# Shaping an antibody Fv against an antitoxin domain

A phenylalanine in a target loop sits among the antibody's leucines and isoleucines, with a tryptophan and a helical surface nearby. The target is an antitoxin Xre/MbcA/ParS-like toxin-binding domain-containing protein from Caulobacter henricii. Every structure and outcome here is computed, and no binding has been measured.

Target sequence: MRTMSRCMNADLDQAHDAELLLASGRALSGSELASTVQQIADRSGDILGSKEHAYTWLQSHLIPAFGGKTAQQIIAQGWGQAILDYLDELRYGGRG

Starting Fv: VH: EVQLQESGAELVRPGTSVKMSCKAAGYTSRLRYFGWVKQRPGHGLEWIGDILNMIGITNYNEKFKGKATLTADTSSSTAYMQLSSLTSEDSALYYCARLDLLIPRVFDYWGQGTLVTVSA VL: DIVMTQSPASLSASVGETVTITCRASENIDDELTWYQQKQGKSPQLLVYNADNLFEGVPSRFSGSGSGTQFSLKINSLQPEDFGSYYCQHGLEYPLTFGTGTKLEIK

A model of the two together, with the target as the first chain:
């Protein structure tokens, strides 16, 4: 992955890479899914208690707004950005 | 503040289809749940269905399955409803409304309504 | 489907009076009851959610109460802008259904 890190990162800058993975609609599985879930968990400890609690929440909490699916299930479908938006709603109360 | 702008009135013939739109503005969040509600004189308010934009998760009132098709465009914060095989029973005022994400199944902001008139 | 029935169907009152509108659910809906106001020629507006929570910006003269199958909306000291129709709606499960409506008219 060193060549990919250098070449692919030139085409996939940090913000662009995150947007593509989190809003692609492309199914994620295996290590790619696990890494994405961990990245979102690392960013969510402030509202979900801790990074460890956030990780558990993403894996197991059923979310009515997503048809009773877990965050991990939505992320696996390529829609991690929707989970980040939902967490922002929790963080800020959905108020203008 | 949240604002929902619906497309203009439609005068259409029986047997055709109509597609109306609902555009949201006011909040910075891109994730929006859009509901659709039918209002006819003497029939009160009827929930048609709702759609979560971005992902396209839909929920339909069984009464409107096959009649209504809900879609959404994440890039423009716009939701759409298509009504097919129109009859006089479909003449109504159609509201879009935002459902609250945190308190589910509550319509916190409503559009101005789209009047559909089905005329032979 | 959960049937929501409102009473009275219409009500006449004067500015300054206090009125109460009721909503009955055909099944227990816990506190998942929402009230909307629809002024003549306008779209509905959220007043109260989860039976007794006032939506932001709604005047404090409005209050909701109830749980289970019986719910009430109380309007203290009616103002001219309060006249219109009021609808309850349950959020317990799909399909979402609205009450039959209560028309509040100026006496």
């Amino acid at each position: 992955m060193r060549t990919m890190s250098r070449c692919m990162n030139a085409d996939l800058d940090q913000a662009h890479d995150a947007e593509l993975l989190l809003a692609s609609g492309r199914a994620l599985s295996g290590s790619e899914l696990a890494s994405t879930v961990q990245q979102i968990a690392d960013r969510s400890g402030d509202i979900l208690g801790s990074k460890e609690h956030a990780y558990t929440w993403l894996q197991s909490h059923l979310i009515p707004a997503f048809g009773g699916k877990t965050a991990q299930q939505i992320i696996a479908q390529g829609w991690g950005q929707a989970i980040l938006d939902y967490l922002d709603e929790l963080r800020y109360g959905g108020r203008g | 503040e949240v604002q929902l702008q619906e497309s203009g009135a439609e005068l259409v013939r029986p047997g055709t289809s109509v597609k109306m739109s609902c555009k949201a503005a006011g909040y910075t969040s891109r994730l929006r749940y859009f509901g659709w509600v039918k209002q006819r004189p003497g029939h009160g308010l009827e929930w048609i269905g709702d759609i979560l934009n971005m992902i396209g998760i839909t929920n339909y009132n069984e009464k409107f399955k096959g009649k209504a098709t809900l879609t959404a465009d994440t890039s423009s914060s716009t939701a759409y409803m298509q009504l097919s095989s129109l009859t006089s029973e479909d003449s109504a005022l159609y509201y879009c409304a935002r459902l609250d994400l945190l308190i589910p199944r509550v319509f916190d902001y409503w559009g101005q309504g789209t009047l559909v008139t089905v005329s032979a | 489907d959960i049937v929501m029935t409102q009473s009275p169907a219409s009500l006449s009152a004067s500015v300054g009076e206090t009125v109460t509108i009721t909503c009955r659910a055909s099944e227990n809906i816990d506190d998942e009851l929402t009230w909307y106001q629809q002024k003549q020629g306008k779209s509905p507006q959220l007043l109260v959610y989860n039976a007794d929570n006032l939506f932001e910006g709604v005047p404090s003269r409005f209050s909701g109460s109830g749980s289970g199958t019986q719910f009430s909306l109380k309007i203290n000291s009616l103002q001219p802008e309060d006249f219109g129709s009021y609808y309850c709606q349950h959020g317990l499960e799909y399909p979402l259904t609205f009450g039959t409506g209560t028309k509040l008219e100026i006496k």

HC and LC mark the antibody's heavy and light chains, numbered sequentially. The phenylalanine is target F66. Each mutant is built on the running best and compared with it.

## HC R32L

What happens when leucine replaces HC R32, a CDR-H1 residue with no lasting target contact? The mutant ranks better and becomes the running best. Leucine makes no lasting contact either, but HC P104 now meets target P64, while HC Y27 loses target G96. The benefit may come indirectly, from how the loops settle.

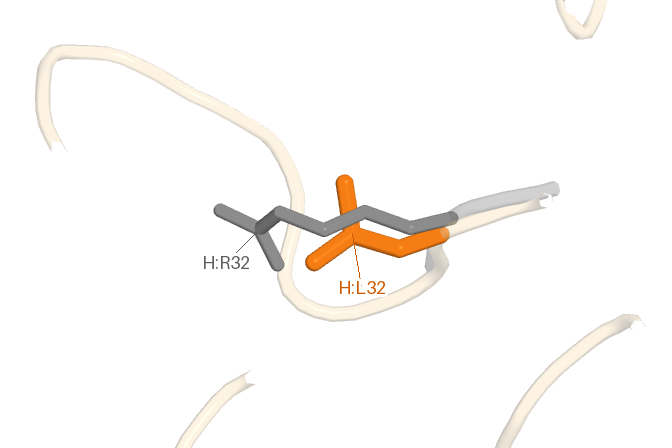
HC R32L, with no target residue close enough to draw; close-ups show the old side chain in gray, the new in orange and target residues in blue. The close-ups each come from a single predicted structure, whose polar contacts are dashed; a bond that most other predictions lack is treated as absent in the text.

## HC D108W

HC D108 in CDR-H3 only grazes target R95, so how does tryptophan fare there? It ranks worse. The ring does lie against R95, but that apparently fails to repay the added bulk or the loss of a negative charge near arginine.

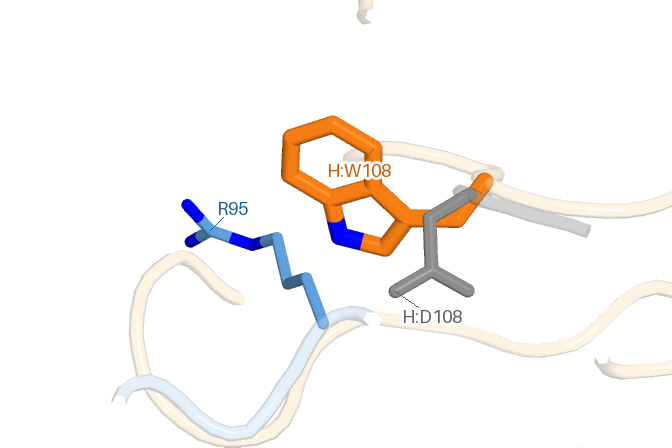
HC D108W beside target R95.

## HC L31N

In CDR-H1, HC L31 rests against target F66, A82 and Y86. What does asparagine do in its place? This mutant is expected to be a far weaker binder, and the complex can no longer be modelled reliably. Asparagine is close to leucine in size, but its polar amide probably suits this hydrophobic patch poorly.

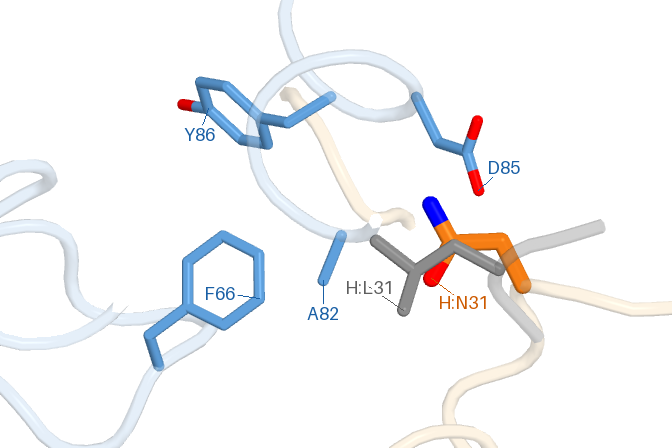
HC L31N with target F66, A82, D85 and Y86.

## HC L101V

How does valine compare with HC L101, which reaches from CDR-H3 to target Y86 and E89? It ranks far worse. Valine keeps both partners and adds target A65, while HC S29 gains a hydrogen bond to target E89 and HC M54 meets target Q81. These gains don't explain the drop; perhaps the shorter side chain fits less snugly.

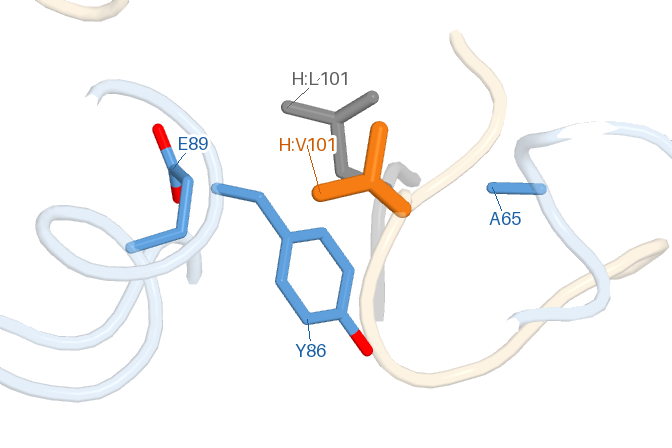
HC L101V with target A65, Y86 and E89.

## HC M54V

HC M54 in CDR-H2 lies across target W79 and A82. What follows a swap to valine? A weaker binder is expected. Valine keeps W79 but loses A82, suggesting that it lacks the reach to span both.

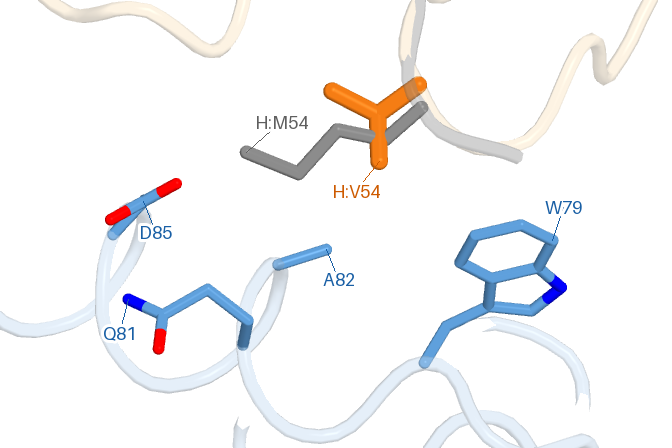
HC M54V with target W79, Q81, A82 and D85.

## HC M54R

What if arginine takes over from HC M54 against target W79 and A82? The mutant ranks far worse. Arginine holds no persistent contact with the target, so in this version of the loop the long, charged side chain seems unable to replace methionine's hydrophobic packing.

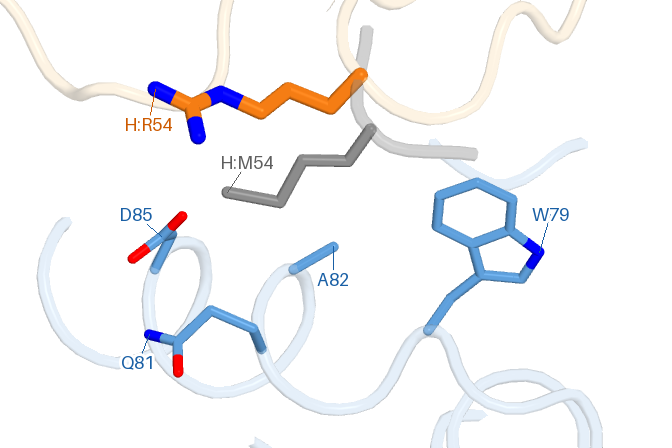
HC M54R with target W79, Q81, A82 and D85.

## HC I55G

HC I55, also in CDR-H2, nestles among target F66, I74, W79 and A82. What is the effect of swapping it for glycine? The ranking is about the same, and the running best keeps isoleucine. Glycine only brushes target I74, Q77, W79 and A82; HC M54 gains target Q81, and HC L31 loses A82. Extra backbone freedom may offset the lost packing.

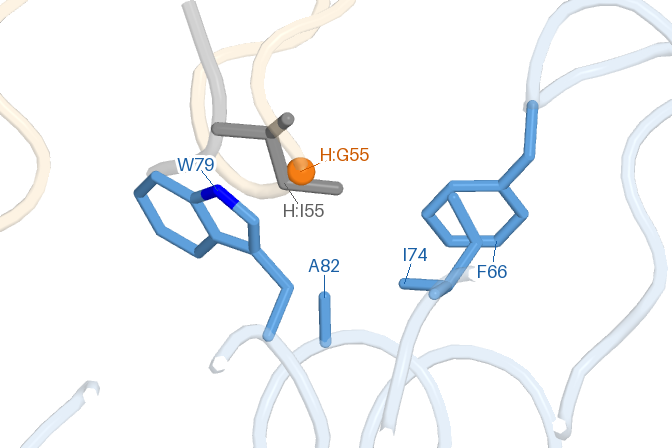
HC I55G with target F66, I74, W79 and A82.

## HC I103V

What comes of trimming HC I103, a CDR-H3 residue touching target R95, to valine? The mutant ranks about level and is not kept. Valine lets go of R95 and HC D100 loses its salt bridge to it, while LC F55 picks up target G96. This end of the target seems to tolerate different arrangements.

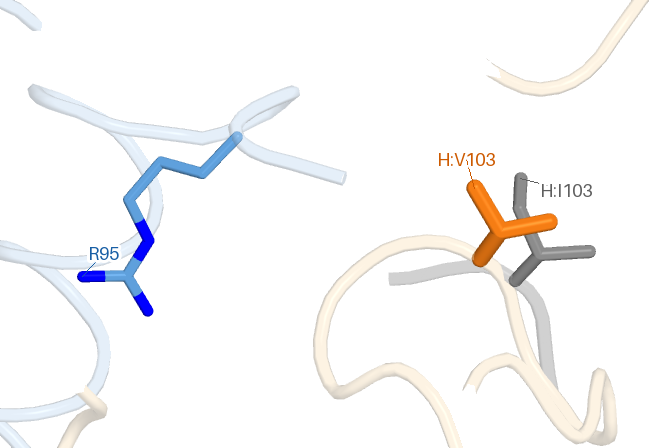
HC I103V beside target R95.

## HC L31V

How does valine serve in place of HC L31, against target F66, A82 and Y86? It ranks far worse, and the prediction settles on no dependable arrangement of the complex. Taken with asparagine, this suggests that the patch needs both leucine's nonpolar character and its reach.

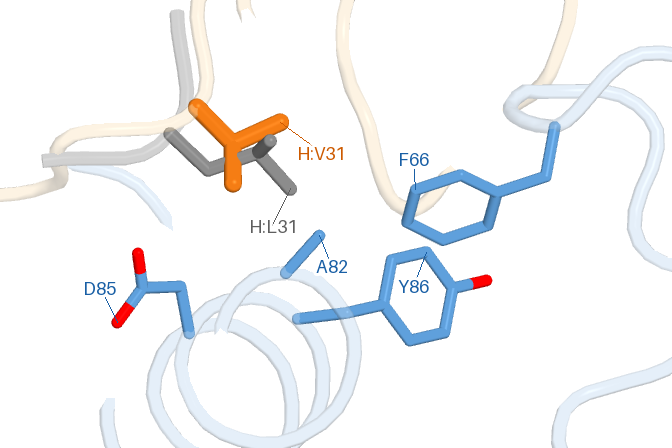
HC L31V with target F66, A82, D85 and Y86.

## HC R30M

HC R30 in CDR-H1 skims target Q81 and D85. Does methionine change anything? The mutant is expected to be a weaker binder. Methionine retains just a faint contact with D85, and it lacks the positive charge that may have complemented this aspartate.

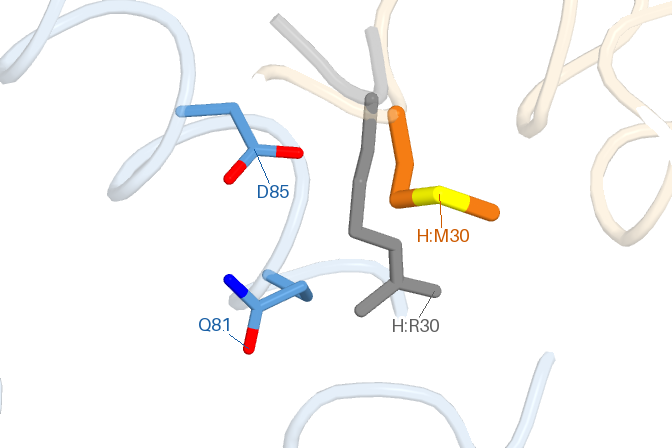
HC R30M with target Q81 and D85.

## HC I55P

Where does proline lead when it replaces HC I55 among target F66, I74, W79 and A82? This mutant ranks better, so the new running best carries HC R32L/I55P. Proline gives up A82 but stays against F66, I74 and W79. Its compact ring may stiffen the loop while still offering a nonpolar surface to the aromatic residues.

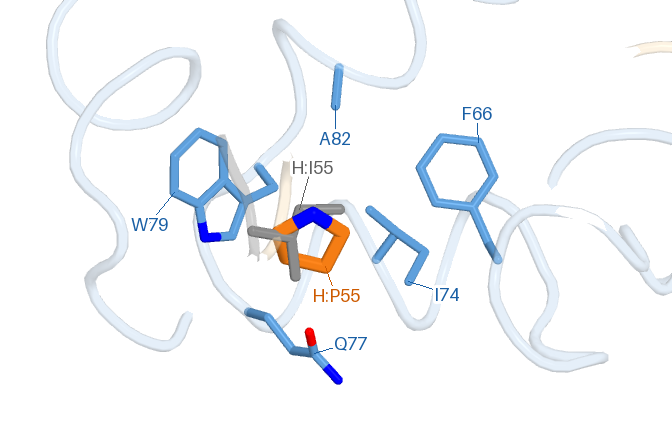
HC I55P with target F66, I74, Q77, W79 and A82.

## HC M54R beside P55

With proline next door, HC M54 still touches target W79 and A82. How does arginine fare now? It ranks about the same as the running best, so methionine stays. This time arginine lies against W79, though HC R30 loses target Q81. The same swap was very costly beside isoleucine, so proline may hold the loop in a shape that accommodates it.

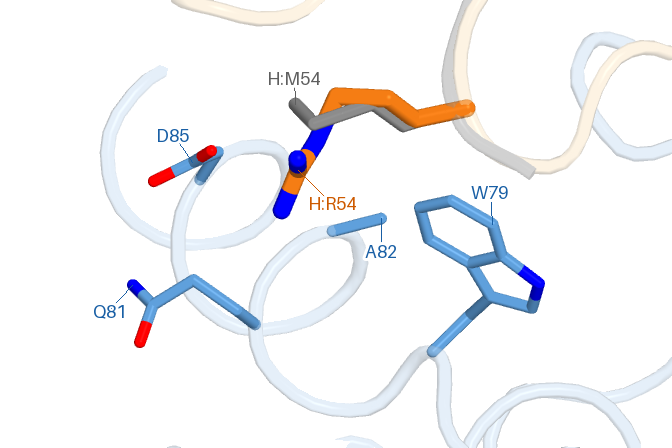
HC M54R with target W79, Q81, A82 and D85.

## HC M54F

What does phenylalanine make of HC M54's spot on target W79 and A82? A far weaker binder is expected. The ring meets target Q81 and A82 but misses W79. HC L52 gains target A65, while HC R30 loses Q81 and HC L101 loses target Y86. A rigid, bulky group here probably shifts the wider interface.

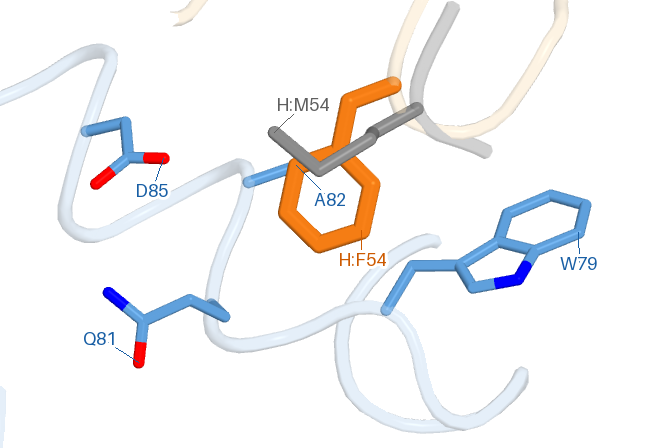
HC M54F with target W79, Q81, A82 and D85.

## HC I57Y

HC I57 in CDR-H2 leans on target F66. How does tyrosine compare? The ranking hardly moves, and the swap is not carried forward. Tyrosine keeps F66, adds target K69 and I74, and hydrogen bonds to target Q77, while HC R30 loses target Q81. There seems to be room for a ring, but its added contacts bring no net gain.

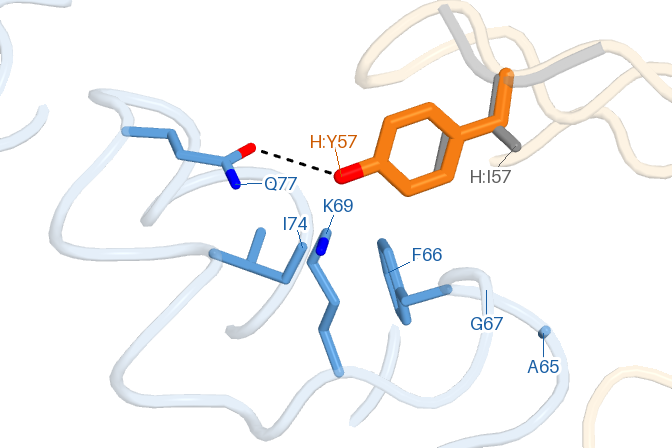
HC I57Y with target A65, F66, G67, K69, I74 and Q77.

## HC Y109A

What happens when HC Y109, a CDR-H3 residue in glancing contact with target R95, becomes alanine? The mutant ranks about the same and is set aside. Alanine has no regular target partner, which suggests that the tyrosine's light touch contributes little.

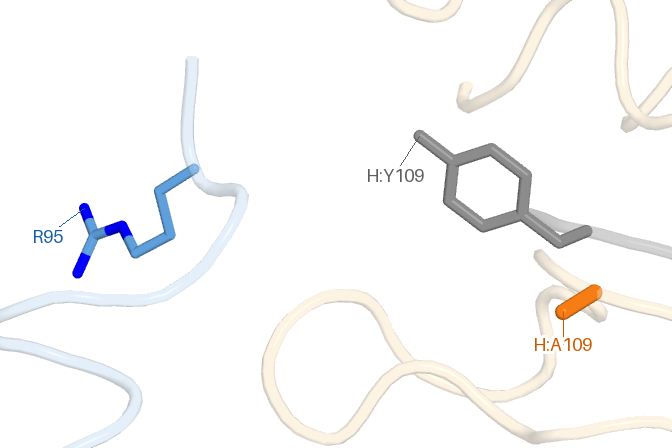
HC Y109A beside target R95.

## HC P55L

HC P55 sits against target F66, I74 and W79. What does leucine do there? It ranks worse than proline. Leucine keeps I74 and W79 but loses F66. Since glycine matched isoleucine earlier, loop shape probably matters more at this position than hydrophobic bulk.

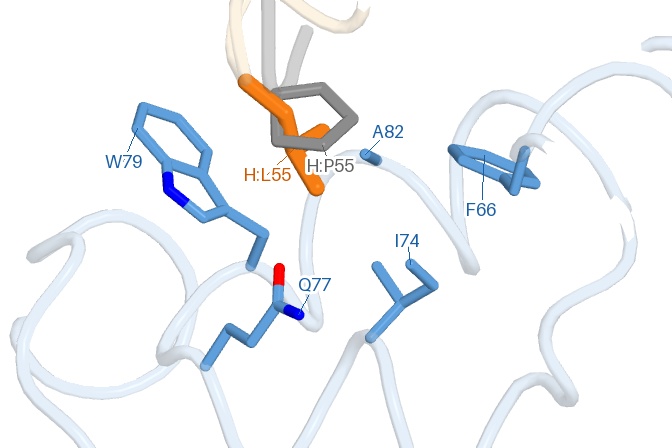
HC P55L with target F66, I74, Q77, W79 and A82.

## HC Y33L

In CDR-H1, HC Y33 touches target A65. What results from a swap to leucine? The mutant is expected to be a stronger binder, and the swap joins the running best. Leucine keeps A65, and HC I57 now reaches target K69. The smaller side chain may let this target loop settle more comfortably against the antibody.

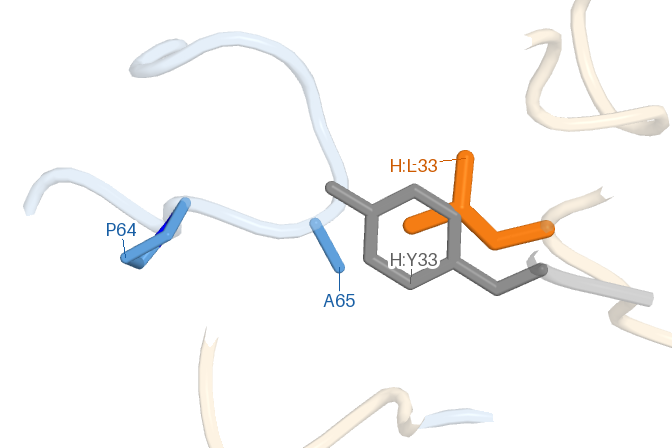
HC Y33L with target P64 and A65.

## HC L99Q

HC L99 in CDR-H3 has no consistent contact with the target, so what does glutamine change? The mutant ranks worse. Glutamine also stays clear of the target, yet HC P55 loses target I74. Leucine may support the loops from within, though the contacts don't establish this.

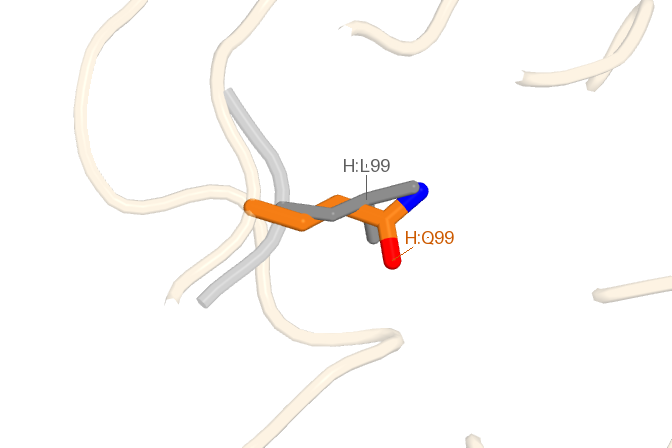
HC L99Q, with no target residue close enough to draw.

## What the target wants

The best design overall carries HC R32L/Y33L/I55P. It ranks far better than the start, and its interface is predicted with confidence.

Final Fv: VH: EVQLQESGAELVRPGTSVKMSCKAAGYTSRLLLFGWVKQRPGHGLEWIGDILNMPGITNYNEKFKGKATLTADTSSSTAYMQLSSLTSEDSALYYCARLDLLIPRVFDYWGQGTLVTVSA VL: DIVMTQSPASLSASVGETVTITCRASENIDDELTWYQQKQGKSPQLLVYNADNLFEGVPSRFSGSGSGTQFSLKINSLQPEDFGSYYCQHGLEYPLTFGTGTKLEIK

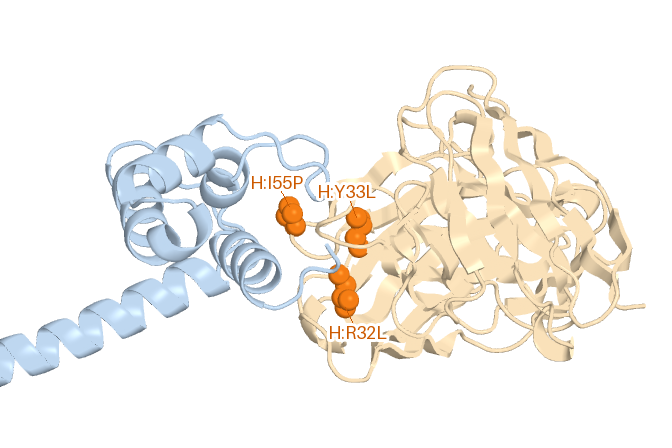
The final complex, with the target in pale blue, the binder in pale orange and side chains that differ from the start as orange spheres.

The predictions favor nonpolar side chains of well-matched shape around target F66, W79 and Y86. HC L31, against F66 and Y86, and HC L101, against Y86 and E89, both favor leucine. HC L52 on target F66 and HC L102 on target Y86, E89 and L90 add to this surface, though neither is varied here.

In CDR-H2, the predictions favor proline at HC 55 and flexible methionine at HC 54 to cover target W79. Arginine at HC 54 is tolerated only in the proline-containing loop, and HC 57 accepts isoleucine or tyrosine. Leucine is preferred at HC 33, against target A65, and at HC 32 and 99, which appear to act indirectly.

Target R95 meets HC D100, HC I103 and LC F55, and its backbone hydrogen bonds to LC Y49. This region looks more forgiving, since smaller residues at HC 103 or 109 change little.

The predictions argue against shortening HC L31, M54 or L101, making HC 31 or 99 polar, placing a bulky ring at HC 54 or 108, and giving up the charged residues at HC 30 and 108. On this target, they reward fit more consistently than added contacts.